Side-chain swaps in a minibinder against CbpM

A phenylalanine, the only aromatic residue in the site, sat on a helix among leucines, a valine and an alanine, with polar and charged residues at the edges. This was the surface in question on our target, the chaperone modulatory protein CbpM from Gammaproteobacteria.

The target had this sequence: MTEALFSISFKELCQVEGIESELIVEIVEYGIVTPLDKNTDARPYDQWLFDTGTIHWIKKALRLRQDLEIDWLAIAFVIDLMRQKETLQKENELYRRQLKRFTKINPASD

The starting binder, a helical protein of 90 residues, had this one: SPTWQEKLRRLEREADRLERAARRYFDARDRGAPPGELERLFDDLRRAVSDAARANLPARRIDEPQGRGRYAEIQQLLNEIQDYVERGLN

Predicted starting complex, target first:
């Protein structure tokens, strides 16, 4: 079952974002992103589906490769650090919004 | 095979080297160092990133609770270094 509203195919990703197919394959093989179908070894890569939120991480990996000229192992390492930071920032943002609602009533809060 | 303490000690050393390599490169760039010096320092930075990535592989698989706690602390340091490098590149 294809979830076209929340996914993008390998072919669409190449066409819409203009990303070379071989780079996407390498990014998946190094574990930087994972296709929605977890049985990737059994499928041709032209049948892979990606969550649309994954495009962001593919683009970051490509920028790192261009800017630092480091291998995919090192890029995977840096991407993992960025993901951990993003998760912590999202938790802090939600917490800050709760505090901001309190500071409108009780301005002494940090 | 190395102990979890040895794996973390290696990762911590590589994190320190990465921080130094990043600071040397960006300090030299900010003061307008010659292209040859910048190229050499950038090569050192690339190598330090790659070395930290390799040291991270065995460290991330540590199962021992004390080791996992220490690993999380080193990752905080690595996140701070990554932020520094990312800001410098932009």
């Amino acid at each position: 079952m294809t979830e076209a509203l929340f996914s993008i195919s390998f072919k669409e990703l190449c066409q819409v974002e203009g990303i070379e197919s071989e780079l996407i394959v390498e990014i998946v093989e190094y574990g930087i992103v994972t296709p929605l179908d977890k049985n990737t070894d059994a499928r041709p890569y032209d049948q892979w589906l990606f969550d649309t939120g994954t495009i962001h991480w593919i683009k970051k990996a490509l920028r790192l490769r261009q800017d630092l000229e480091i291998d995919w192992l090192a890029i995977a390492f840096v991407i993992d650090l960025m993901r951990q930071k993003e998760t912590l920032q999202k938790e802090n943002e939600l917490y800050r919004r709760q505090l901001k609602r309190f500071t409108k009533i009780n301005p002494a809060s940090d | 095979s190395p102990t979890w303490q040895e794996k973390l000690r290696r990762l911590e050393r590589e994190a320190d080297r990465l921080e130094r390599a990043a600071r040397r490169y960006f300090d030299a760039r900010d003061r307008g160092a010659p292209p040859g010096e910048l190229e050499r320092l950038f090569d050192d930075l690339r190598r330090a990133v790659s070395d930290a990535a390799r040291a991270n592989l065995p460290a991330r698989r540590i199962d021992e609770p004390q080791g996992r706690g220490r690993y999380a602390e080193i990752q905080q340091l690595l996140n701070e270094i990554q932020d520094y490098v990312e800001r410098g590149l932009n």

None of these binders was made or tested; all structures and outcomes were computed.

That phenylalanine was target F77. Binder helix 2 met it with A52, A53 and N56, and helix 3 with L78. To one side, binder F42, R46 and L89 gathered around target L68; to the other, helix 3 ran past target L81, Q84 and K85. Each mutant was built from, and compared with, the best design so far, which I'll call the parent. Swaps always refer to the binder.

We began with A53I+L89P, a far looser predicted binder than the parent. Binder A53 had nestled against target L73, A74 and F77, and L89 against target L68, but the mutant could not be placed reliably. Isoleucine may have crowded a tight space, or proline disturbed the end of helix 3; the pair could not tell us which.

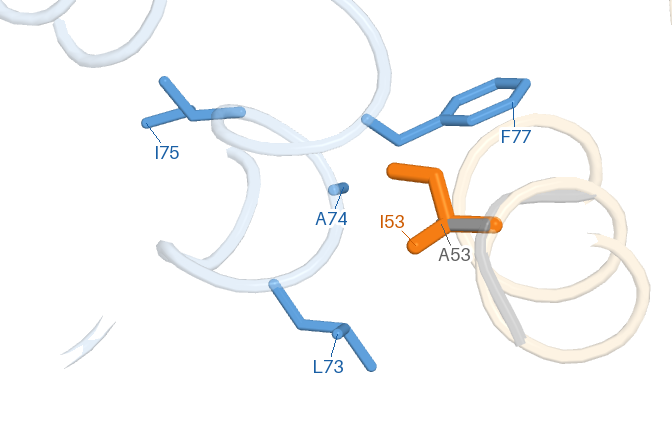
A53I laid onto the parent's pose near target L73, A74 and F77, with the old side chain gray, the new one orange and target residues blue. Throughout, dashed lines are the polar contacts of just the one model drawn; the description keeps to bonds found in a majority of the models.

Next came L78I+N79F, and predicted affinity worsened. Binder L78 had rested on target F77 and L81, while N79 only grazed target L81 and Q84. Branching next to the backbone or a bulky new ring could have spoiled that fit, but there was no trustworthy model of the complex to check.

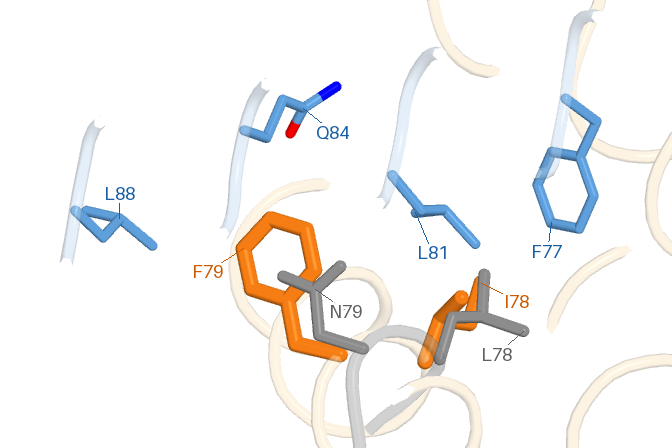
L78I+N79F, with target F77, L81, Q84 and L88.

For F42R+A52L, modelled binding deteriorated. In the parent, F42 lay against target L68 and A52 against target F77. The swaps brought charge to one nonpolar contact and bulk to the other. The mutant's position was uncertain, and neither swap could be blamed alone.

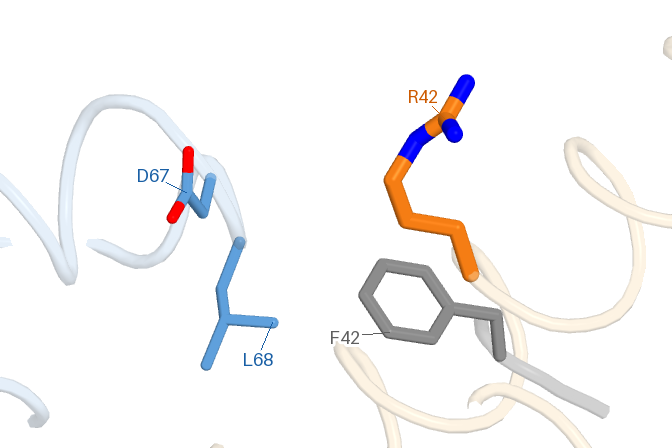
F42R, with target D67 and L68.

Q75E+Q82M gave a far tighter predicted binder and became the parent. Binder E75 kept the hydrogen bond that glutamine had made to target Q84. Binder Q82 had leaned on the target's L81 and M82, whereas the new methionine reached target V78. A flexible, nonpolar chain plausibly suited those greasy neighbours better than an amide, though this mutant did not separate the swaps.

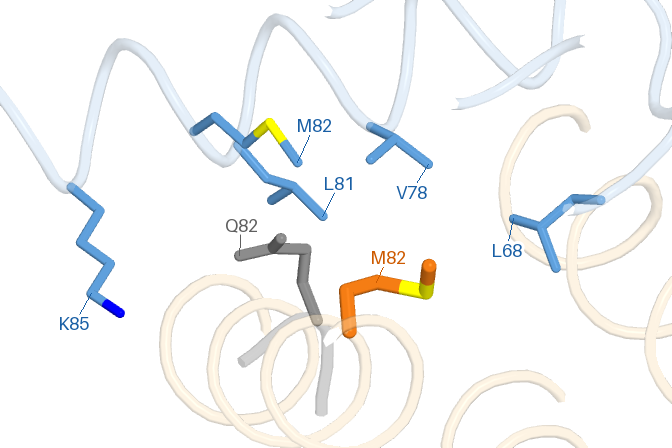
Q82M, with the target's L68, V78, L81 and M82.

With V49I, predicted affinity improved, and the swap was carried forward. On helix 2, valine had only brushed target I70, A74, F77 and V78; isoleucine packed against target L68. Its extra carbon probably filled some slack in the hydrophobic interface, outweighing the loss of packing between binder D83 and target K85.

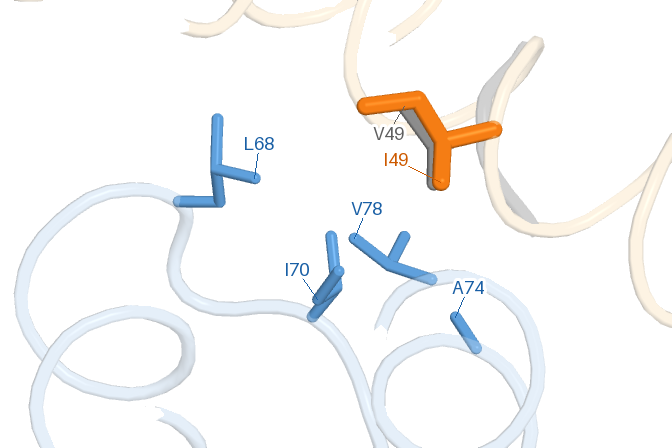
V49I, with target L68, I70, A74 and V78.

For L78V, computed binding deteriorated sharply. The leucine on helix 3 had spanned target F77 and L81, and with valine no convincing complex emerged. Here the swap stood alone. Valine is nonpolar too, so the likely trouble was its shorter reach or its branching beside the backbone, a feature shared with the isoleucine tried earlier.

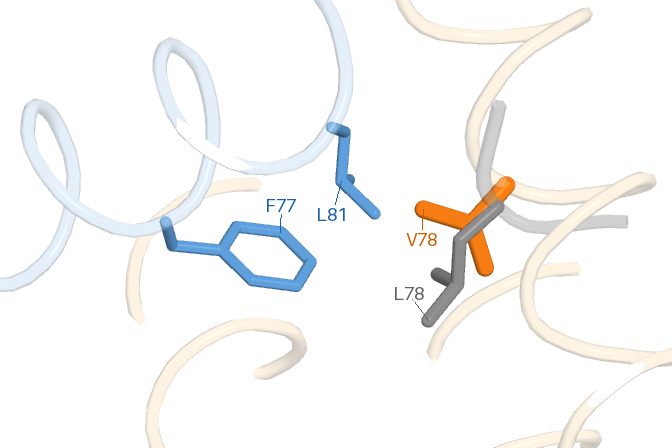
L78V, with target F77 and L81.

R54K was predicted to bind about as tightly as the parent, which stayed in place. The arginine on helix 2 had lain against target L73, and lysine scarcely reached it. The positive charge was preserved, and the lost packing apparently mattered little.

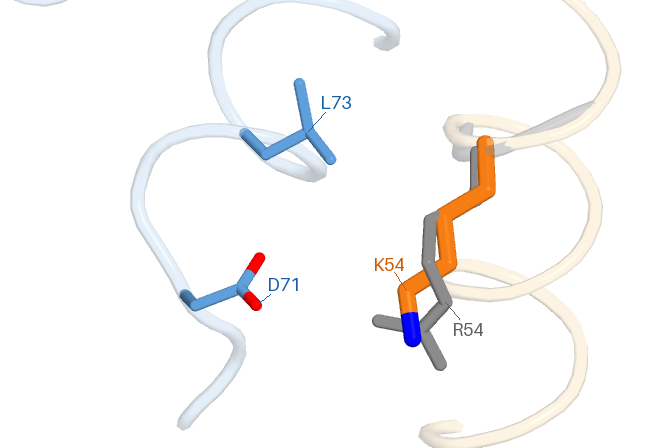
R54K, with target D71 and L73.

Then came K7L+E75Q: predicted affinity was maintained, and the parent was kept. Position 7, on binder helix 1, had no lasting contact with the target either way. Binder Q75 gave up glutamate's packing on target Q84 but still hydrogen-bonded to it. Since restoring glutamine had no evident cost, the earlier large gain most likely belonged to Q82M.

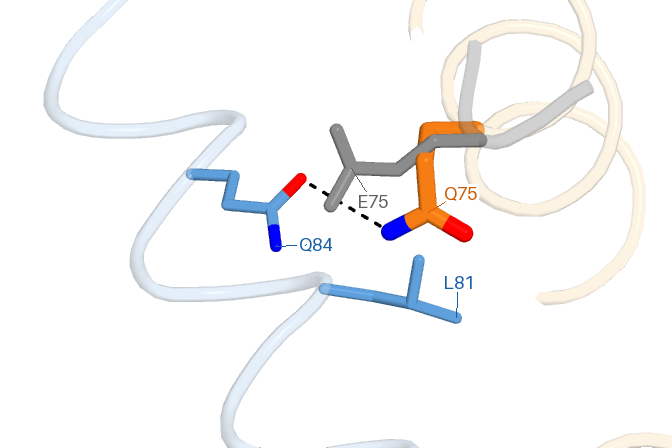
E75Q, with target L81 and Q84.

For R46W+N79L, modelled binding fell steeply. Binder R46 had stretched along target L68 and the loop residues E69 and I70, and N79 by now rested on target L81. The mutant had no dependable placement. A rigid tryptophan may have fitted that acidic loop poorly, although the leucine could also have contributed.

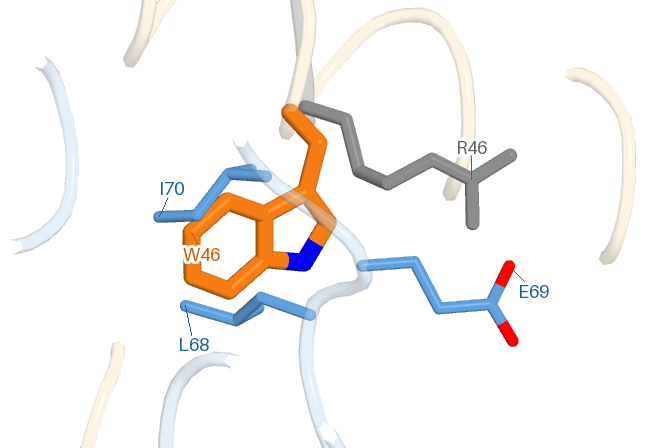
R46W laid onto the parent's pose, with target L68, E69 and I70.

F42K+D83L was a looser predicted binder than the parent. Binder K42 traded the ring's packing on target L68 for a hydrogen bond to the backbone of target D67, and R46 gained one to the backbone of target L68. On helix 3, L83 touched target K85 but could not form aspartate's salt bridge with it. Either the lost packing or the lost charge pair could have explained the decline.

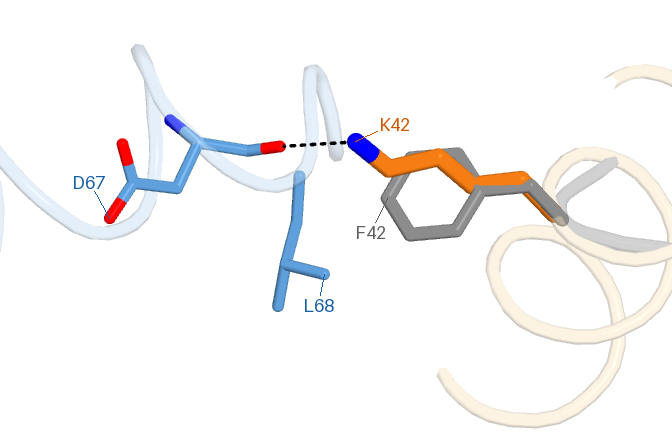
F42K, with target D67 and L68.

With A53V alone, predicted affinity worsened greatly. Alanine's methyl group had fitted against target L73, A74 and F77, and valine left the docking unresolved. I read this as a spot where helix 2 came too close to the target to admit a larger side chain, consistent with the isoleucine mutant.

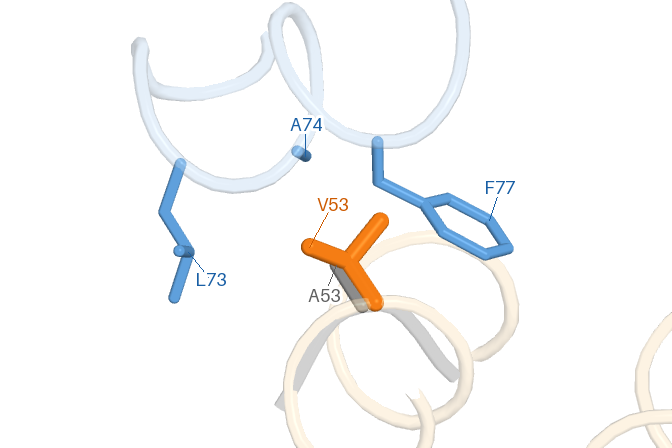
A53V laid onto the parent's pose, with target L73, A74 and F77.

For F42M+A52Y, computed binding deteriorated severely. The original residues had touched target L68 and F77 respectively, and where their replacements sat could not be established. Tyrosine may have been too large beside target F77, but the methionine's share remained unknown.

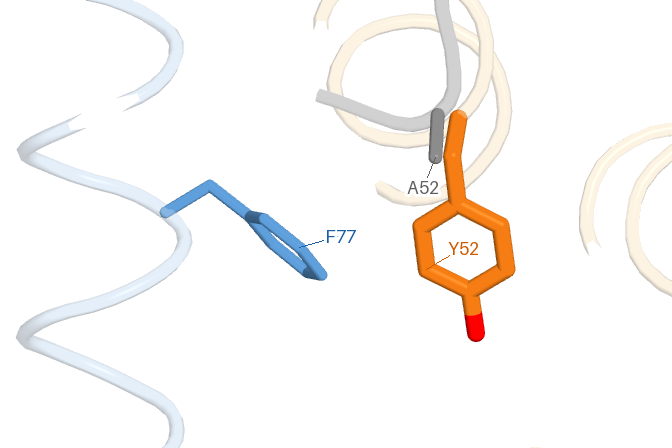
A52Y, with target F77.

A53F+E86Y was a far looser predicted binder than the parent. It replaced the alanine facing target L73, A74 and F77, along with a helix 3 glutamate that had formed a salt bridge with target K60. No reliable complex resulted. Crowding at binder position 53 would fit the valine result, though the tyrosine may have added to the damage.

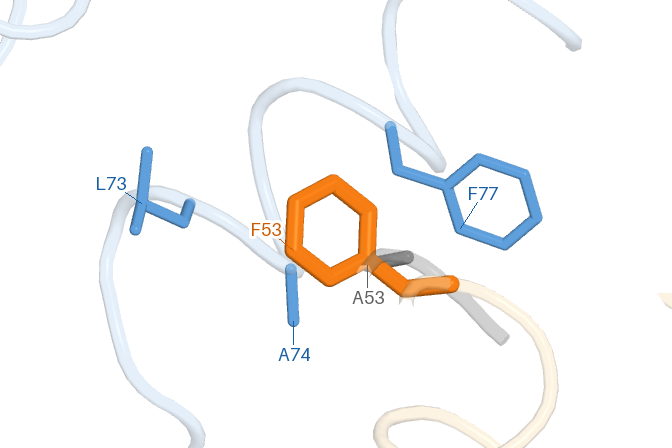
A53F, with target L73, A74 and F77.

Next was N79R+E86I. Predicted affinity improved, and this became the parent. Where N79 had touched only target L81, arginine lay along target L81, Q84, K85 and L88 and hydrogen-bonded to Q84. Binder I86 lost the salt bridge to target K60 and merely skimmed target L64 and V78. Elsewhere, binder D83 regained its packing on target K85, while like charges drew close: binder E75 to target D80, and binder R87 to target K85. Arginine's long stem and polar tip seemed well matched to this mixed surface, but neither swap was tried alone.

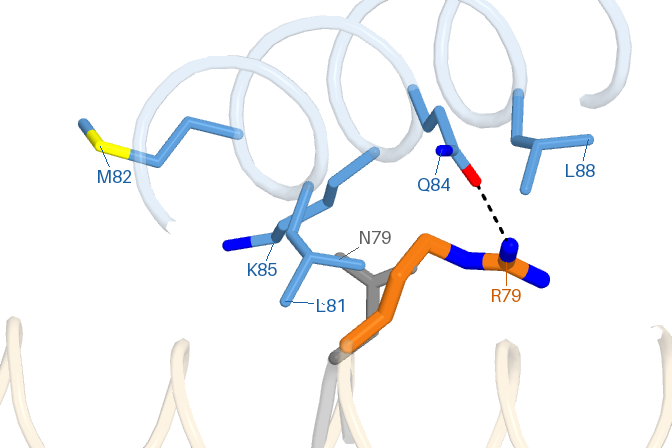
N79R, with target L81, Q84, K85 and L88.

For M82R, modelled binding deteriorated drastically. The binder's methionine had been tucked against target V78 and L81, and the mutant found no well-defined position. Arginine probably forced a charge into a nonpolar patch, in keeping with methionine's apparent advantage over glutamine.

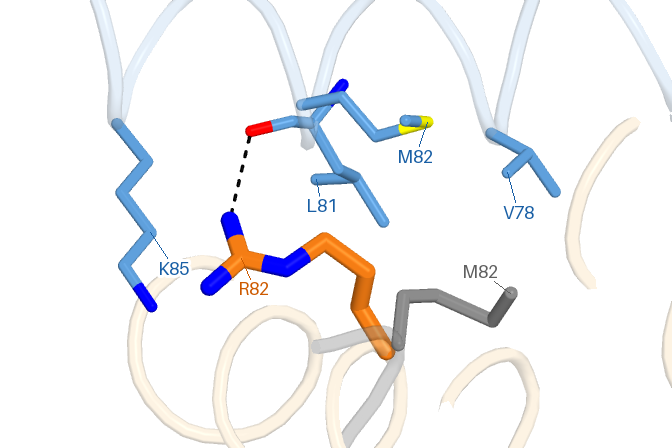
M82R, with the target's V78, L81, M82 and K85.

R46K+A52L was about as tight a predicted binder as the parent and was not carried forward. Binder K46 kept the salt bridge to target E69 and the packing on target L68 and I70, while L52 still met target F77. Binder M82 gained contact with target F77, and binder L89 lost touch with target L68. Leucine could evidently fit at position 52 here, which cast some suspicion on F42R in the earlier pair, although that parent was different.

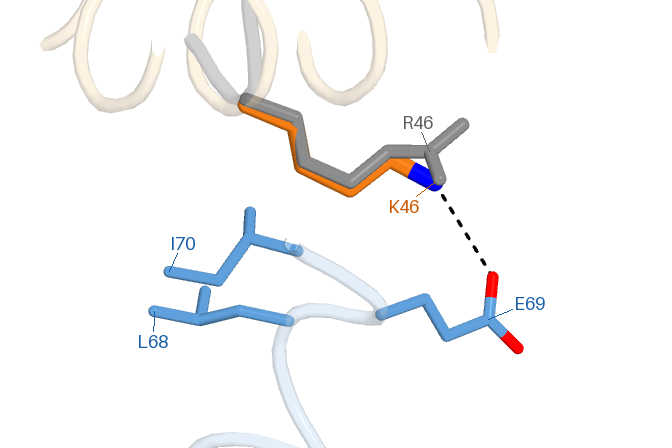
R46K, with target L68, E69 and I70.

With F42K+L77R, predicted affinity was maintained, and the parent stood. Binder K42 again exchanged packing on target L68 for a hydrogen bond to the backbone of target D67, and R46 again bonded to the backbone of target L68. Binder position 77, on helix 3, made no sustained contact before or after. Lysine therefore seemed tolerable at position 42, pointing to D83L as the likelier cause of the decline in F42K+D83L.

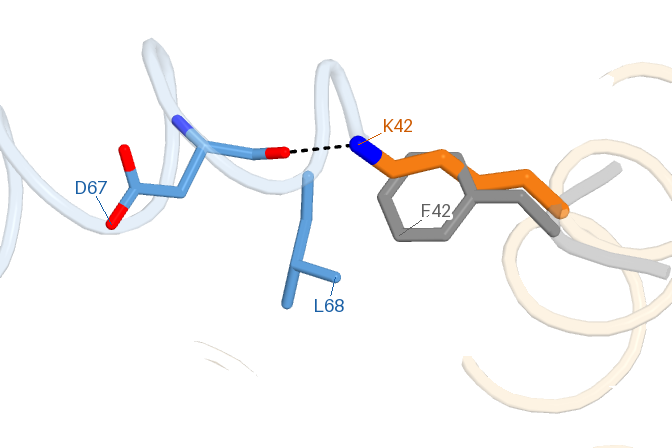
F42K, with target D67 and L68.

The best design overall carried V49I+Q75E+N79R+Q82M+E86I. It was predicted to bind far better than the start, with a confidently modelled interface.

Here is its sequence: SPTWQEKLRRLEREADRLERAARRYFDARDRGAPPGELERLFDDLRRAISDAARANLPARRIDEPQGRGRYAEIEQLLREIMDYVIRGLN

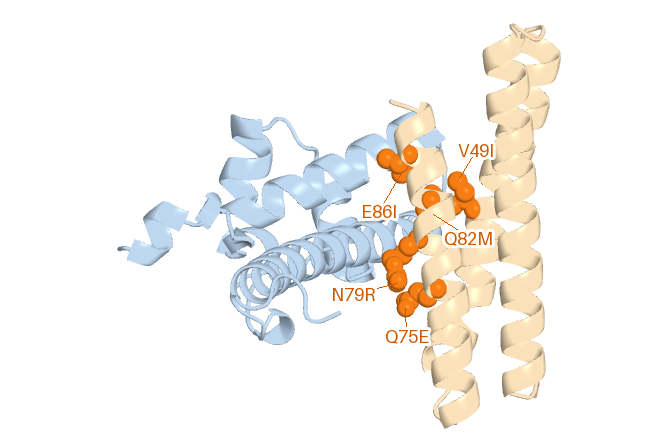
The whole final complex, with the target pale blue, the binder pale orange and the side chains that differ from the start as orange spheres.

So what did CbpM want from a binder? The predictions favored closely fitted nonpolar side chains across target L68, F77, V78 and L81. On the binder, that meant isoleucine at 49, leucine at 78, methionine at 82 and a small alanine at 53. Position 52 accepted alanine or, in one pairing, leucine.

Around that core, they favored a long positive side chain at binder position 46 for target E69, probably aspartate at 83 for target K85, and arginine at 79 along the helix bearing target Q84, at least together with isoleucine at 86. There was latitude for glutamate or glutamine at 75, phenylalanine or lysine at 42, and arginine or lysine at 54.

The clearest things to avoid, by these predictions, were added bulk at binder position 53, branching beside the backbone at 78 and a positive charge at 82. Aromatic rings at 46, 52, 79 or 86 and proline at 89 also appeared only in poorer mutants, but always alongside another swap, so the case against them was less certain.